Interviewer: The target is guanylate kinase from Bacillota: MKNKGLLIVLSGPSGVGKGTICEKLVGARDDISVSVSVTTRKPRVIDKEGVTYFFRSRSEFEEMIKANKFLEWAEYSGNYYGTPVELIDEKLERGEDVILEIEVQGALKVLGKRKDALSVFVAPPDEEALYARLRNRGTETEEQIEKRIKAAEEELKHKNKYDYIVVNDVLEDAVVEIERIIKNEKEKDAK

The starting binder is a nanobody: QVQLVESGGGLVQPGGSLRLSCAASGFTFSNSAMTWVRQAPGKGPEWIAVIGPDGAIARTDSTKGRFTISRDNAKNTLYLQMTSLKPEDTALYYCAKIYLPYDEILYRGPGTQVTVSS

In silico complex, binder last:
Amino acid sequence: MKNKGLLIVLSGPSGVGKGTICEKLVGARDDISVSVSVTTRKPRVIDKEGVTYFFRSRSEFEEMIKANKFLEWAEYSGNYYGTPVELIDEKLERGEDVILEIEVQGALKVLGKRKDALSVFVAPPDEEALYARLRNRGTETEEQIEKRIKAAEEELKHKNKYDYIVVNDVLEDAVVEIERIIKNEKEKDAK
Amino acid sequence: QVQLVESGGGLVQPGGSLRLSCAASGFTFSNSAMTWVRQAPGKGPEWIAVIGPDGAIARTDSTKGRFTISRDNAKNTLYLQMTSLKPEDTALYYCAKIYLPYDEILYRGPGTQVTVSS
């Protein structure tokens, strides 16, 4: 019998480096992946079905809600985003680890439903470093930056609800720590 | 060790052309989405163009088709062909590896300066 894969919930404020950490984690192994979300956002020319997102109409998404197809879902900026449960469970059953890189409210919903989930919160070394990074990210207005800062502050309030808090000061150290956490948790499950 | 190293910048007259290059190492370039971003002095960053691993391209409207992103996967190199350059194109241009679901820059280079003098 194969051991089931581990469901990993990874959260942290925008700008903390979650995407880079996820890329390093999945780049090191071929038996781990990041879950692809379902969205009602229209695809851009650069998007790919099943790679960037699963793209669905609003009515299709609502049907999926009614059929309990999501571990979690939320509305953000006028569009729905959801974590599809069936594909995740198929991957876990064949021994593949699955990372859910999702915002805190969705993560907390998953943790309430899935006691088998391992949760990791990625934190900045300090608030000043986070604010500097958010101000340097893009072509955003001051109003948009303030909104992102407020969202980041709200997410930080929930870090102690996670199994582990990992500070991303030096990227490579944060990646090594998360790899160690995953390995240790998989060894517990193998028993 | 992800590295992105831009080159090809410099001083150019209005109406001129430049080709920027970005040499990539430390990751699987052919499977990665890549982007060019510019930042003028005292301004916020401005997205220019993105190219997916399959060659699909999206561009900002602000350059009105004067700039063309391309890639050579055999050389692990990203390009930006700039034509009909204007003084308002003066900026630091940098390439980046981007995660498309969130439009998140994962790695960026130090950039190459483009100066268009009238």

How does it sit on the target?

Designer: It has no reliably predicted placement. All structures and outcomes here are computed, and none is measured. Residues are numbered sequentially along each chain, without an antibody numbering scheme. Each round mutates the parent, meaning the best design so far.

Interviewer: What does Ile57 to Gly do, in the binder's CDR2 loop?

Designer: It scores below the parent. Glycine removes a branched hydrophobic side chain and loosens the backbone, but neither version has a dependable pose, so no contact explains the drop.

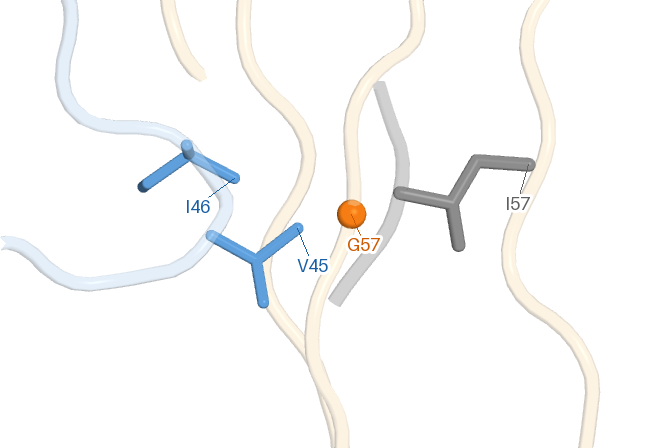
Ile57 to Gly is shown with the old side chain in gray, the new residue in orange, and target Val45 and Ile46 in blue. Dashes in these pictures mark polar contacts in a single prediction; a bond that most other predictions lack is treated as absent in the text.

Interviewer: And Asp103 to Ser, in CDR3?

Designer: Predicted binding is weaker. A negative charge gives way to a small hydroxyl group. The charge may be useful, though both placements are too uncertain to identify a partner.

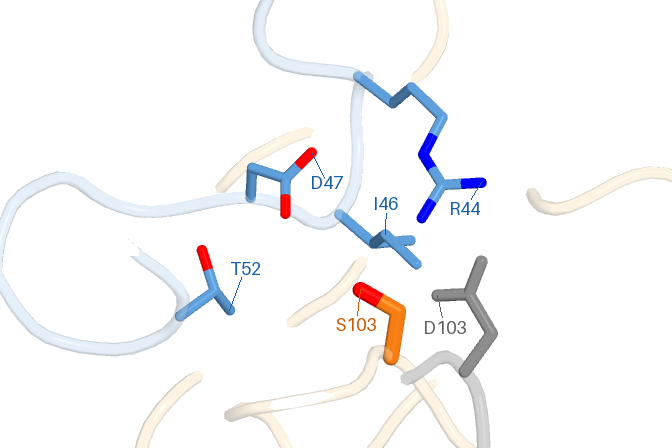
Asp103 to Ser is shown with target Arg44, Ile46, Asp47 and Thr52.

Interviewer: What about Ile105 to Lys, in the same loop?

Designer: The predicted effect is negative. A hydrophobic side chain becomes long, flexible and positively charged, with no trustworthy contacts before or after to say which property matters.

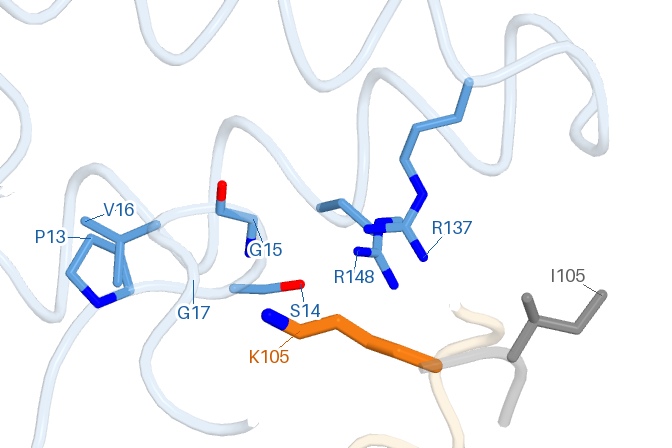
Ile105 to Lys is shown with the old binder overlaid on the new pose, alongside target Pro13 through Gly17, Arg137 and Arg148.

Interviewer: How does Pro101 to Arg fare, also in CDR3?

Designer: It is predicted to be deleterious. Proline restricts the backbone, so replacing it could cost the loop its shape. That is only an inference, since neither design settles on the target.

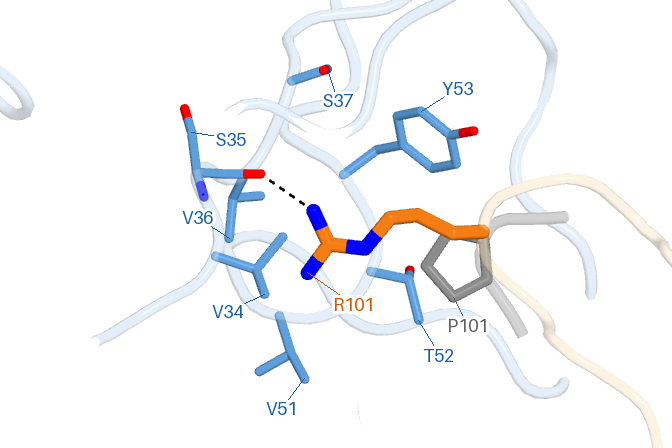
Pro101 to Arg is shown with target Val34 through Ser37, Thr52 and Tyr53.

Interviewer: Back in CDR2, what comes of Ala56 to Ile?

Designer: The variant scores below the parent. Extra hydrophobic bulk here leaves the placement unresolved, and the cause of the loss is unclear.

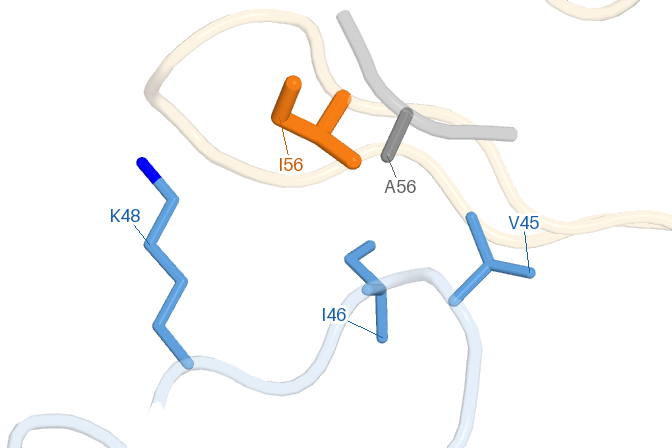
Ala56 to Ile is shown with target Val45, Ile46 and Lys48.

Interviewer: And Tyr99 to His, in CDR3?

Designer: Binding is predicted to be weaker. Histidine keeps an aromatic ring, but a smaller, more polar one. Neither ring can be assigned a target partner.

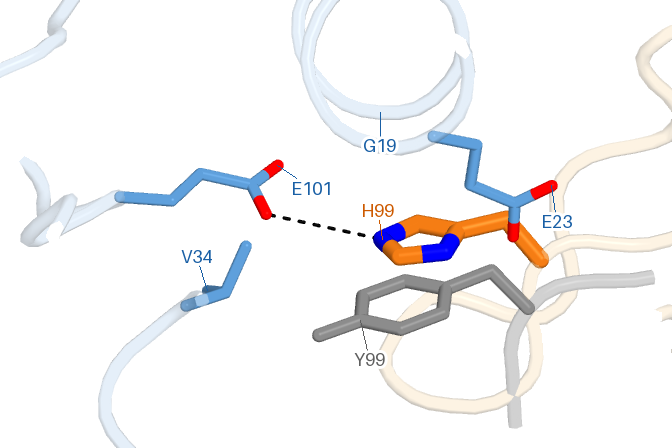
Tyr99 to His is shown with target Gly19, Glu23, Val34 and Glu101.

Interviewer: What happens with Asp103 to Leu?

Designer: Its predicted effect is negative, and the pose remains uncertain. A polar and a hydrophobic replacement both fall short, which suggests that the carboxylate they remove matters.

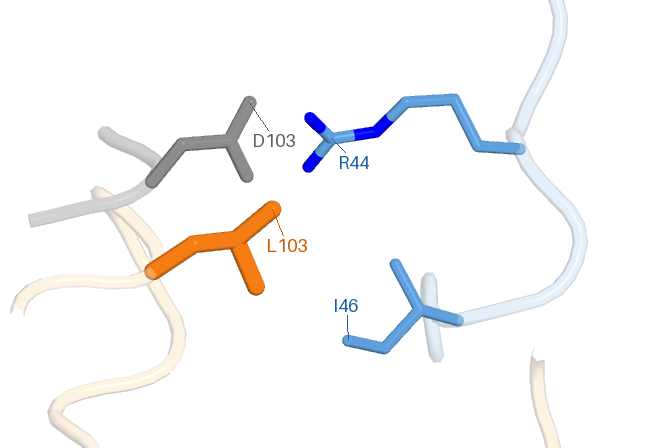
Asp103 to Leu is shown with target Arg44 and Ile46.

Interviewer: How about Ile57 to Ser?

Designer: It scores below the parent, again without reliable contacts. Serine and glycine both give up isoleucine's bulk, which may help support CDR2.

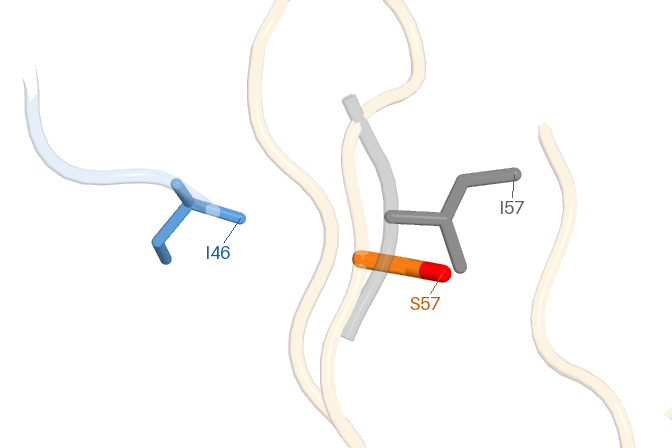
Ile57 to Ser is shown with target Ile46.

Interviewer: What does Glu104 to Pro do in CDR3?

Designer: This mutation is predicted to be deleterious. It removes a charge and a backbone hydrogen-bond donor while constraining the loop. With both poses in doubt, those effects cannot be separated.

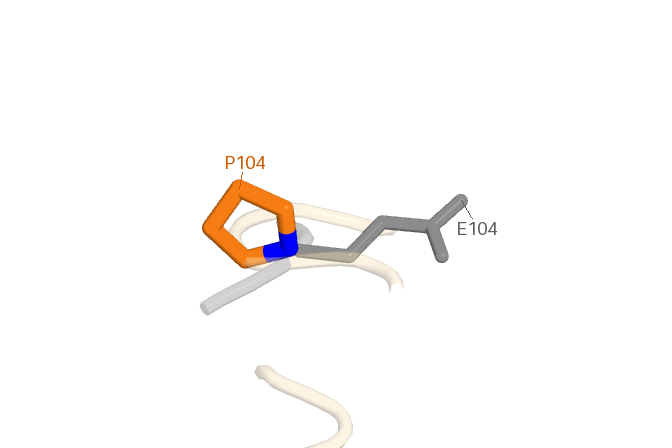
Glu104 to Pro is shown with the old binder overlaid on the new pose and no target residue near enough to draw.

Interviewer: And Gly52 to Ala, in CDR2?

Designer: Predicted binding is weaker. The added methyl group brings no defined placement, so contacts offer no explanation. The starting design is still the parent.

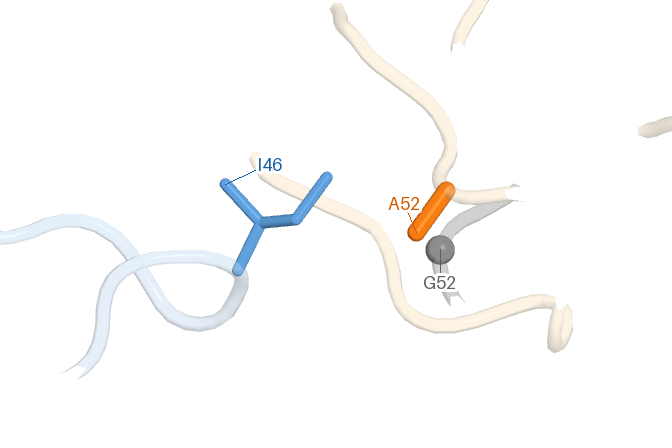
Gly52 to Ala is shown with target Ile46.

Interviewer: What about Ala58 to Val, in that same loop?

Designer: It scores above the parent and is carried forward. The binder now adopts a credible pose, with Val58 resting against Ile46 in a target loop. Valine's two extra methyl groups plausibly give it the reach to meet that hydrophobic side chain.

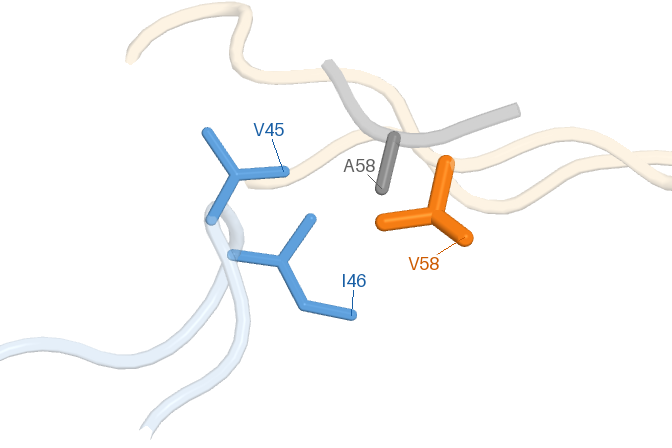
Ala58 to Val is shown with target Val45 and Ile46.

Interviewer: How does Gly52 to Ala fare on this parent?

Designer: Here it is predicted to be beneficial, and it is kept alongside Val58. Gly52 has no consistent target contact, whereas Ala52 nestles against target Ile46. The gain comes despite a lost hydrogen bond from binder Arg108 to the backbone of target Asn136. The two rounds testing this mutation differ only at position 58, so the methyl group probably helps only once CDR2 is seated beside Ile46.

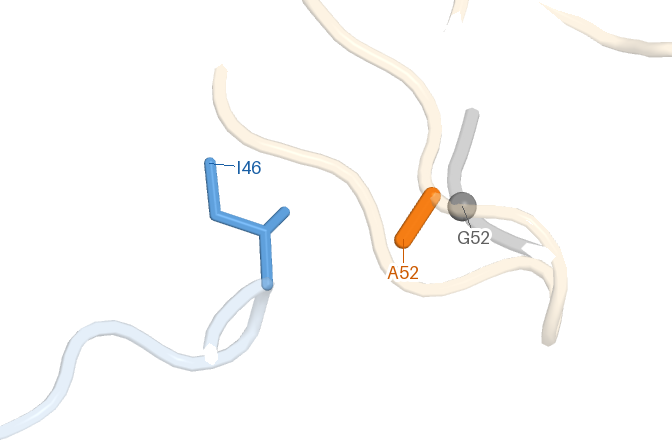
Gly52 to Ala is shown with target Ile46.

Interviewer: What is the effect of Pro101 to Lys?

Designer: Predicted binding is much weaker. Pro101 lies against target Thr52 and Tyr53, and its backbone hydrogen-bonds to that tyrosine. With lysine, the binder loses its defined placement. Like arginine earlier, lysine is flexible and charged, and the site seems to prefer a compact, rigid ring against the aromatic side chain.

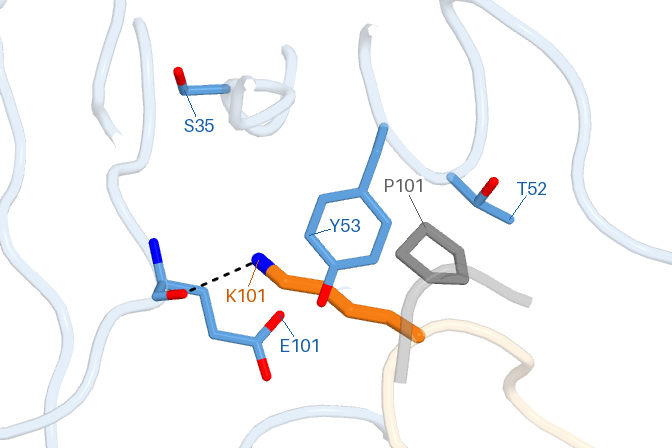
Pro101 to Lys is shown with target Ser35, Thr52, Tyr53 and Glu101.

Interviewer: And next door in CDR3, Tyr102 to Arg?

Designer: It scores far below the parent. Tyr102 only grazes target Tyr53 and Glu101, yet arginine leaves no dependable pose. Such light contacts do not explain so large a loss. Perhaps the ring helps organize CDR3.

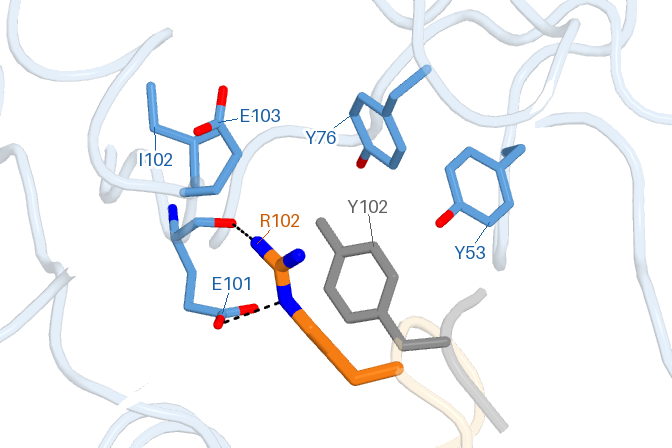
Tyr102 to Arg is shown with target Tyr53, Tyr76, Glu101, Ile102 and Glu103.

Interviewer: What comes of Val58 to Gln?

Designer: The predicted effect is positive, and this variant becomes the parent. Valine touches target Ile46, while glutamine keeps that contact and also reaches target Arg44. Its methylene groups can lie along isoleucine, and its polar tip may suit the surroundings of arginine. Across alanine, valine and glutamine, greater reach looks like the useful trend.

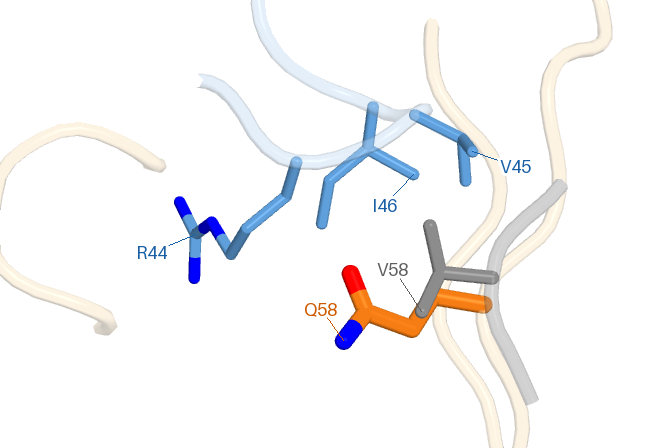
Val58 to Gln is shown with target Arg44, Val45 and Ile46.

Interviewer: And Leu100 to Gln, in CDR3?

Designer: It is predicted to be strongly deleterious, so leucine stays. Leu100 fits against target Ile46 and Thr52 while its backbone hydrogen-bonds to target Arg44. With glutamine, the pose becomes unreliable. A polar amide probably replaces that hydrophobic packing poorly, and the packing may also hold the backbone in place.

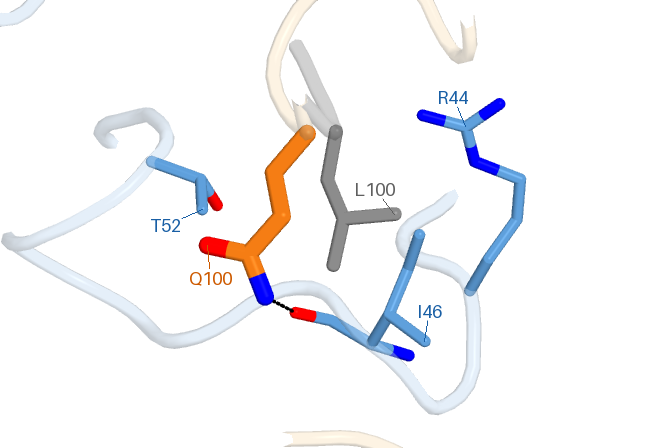
Leu100 to Gln is shown with target Arg44, Ile46 and Thr52.

Interviewer: Which design is best overall?

Designer: The one carrying Gly52 to Ala and Ala58 to Gln, the latter by way of valine. It scores far above the start, and its interface is predicted with moderate confidence. Its sequence is: QVQLVESGGGLVQPGGSLRLSCAASGFTFSNSAMTWVRQAPGKGPEWIAVIAPDGAIQRTDSTKGRFTISRDNAKNTLYLQMTSLKPEDTALYYCAKIYLPYDEILYRGPGTQVTVSS

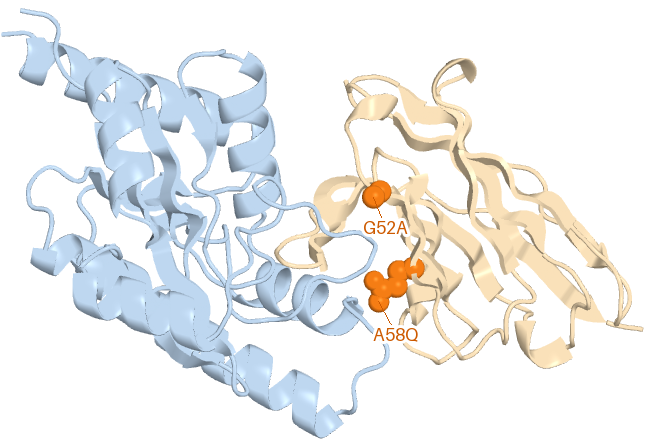
The whole final complex is shown with the target in pale blue, the binder in pale orange, and the side chains of binder Ala52 and Gln58 as orange spheres.

Interviewer: So what does this target want from a binder?

Designer: The predictions favor surrounding target Ile46 with nonpolar surface, supplied by binder Val50, a small Ala52 and a hydrophobic Leu100. At binder position 58 they favor a longer, uncharged side chain that also reaches target Arg44.

In CDR3, they favor a rigid Pro101 against target Thr52 and Tyr53, and an aromatic Tyr102, which in the final model touches target Glu101 and hydrogen-bonds to its backbone. An acidic Asp103 forms a salt bridge with target Arg44.

Other contacts are modelled but untested by mutation. Along a target helix, binder Lys97 makes a salt bridge with Glu23, binder Leu106 meets Gly19 and Glu23 while its backbone hydrogen-bonds to Thr20, and binder Tyr107 rests on Thr20. Binder Glu104 sits near the like charge of target Glu101, though proline is no remedy on the starting design.

The predictions argue most strongly against lysine at binder position 101, arginine at 102 and glutamine at 100. On the starting design they also disfavor shrinking Ile57 or removing the charge of Asp103. As Ala52 shows, however, a mutation that scores poorly before the binder has a defined pose can merit another look once it does.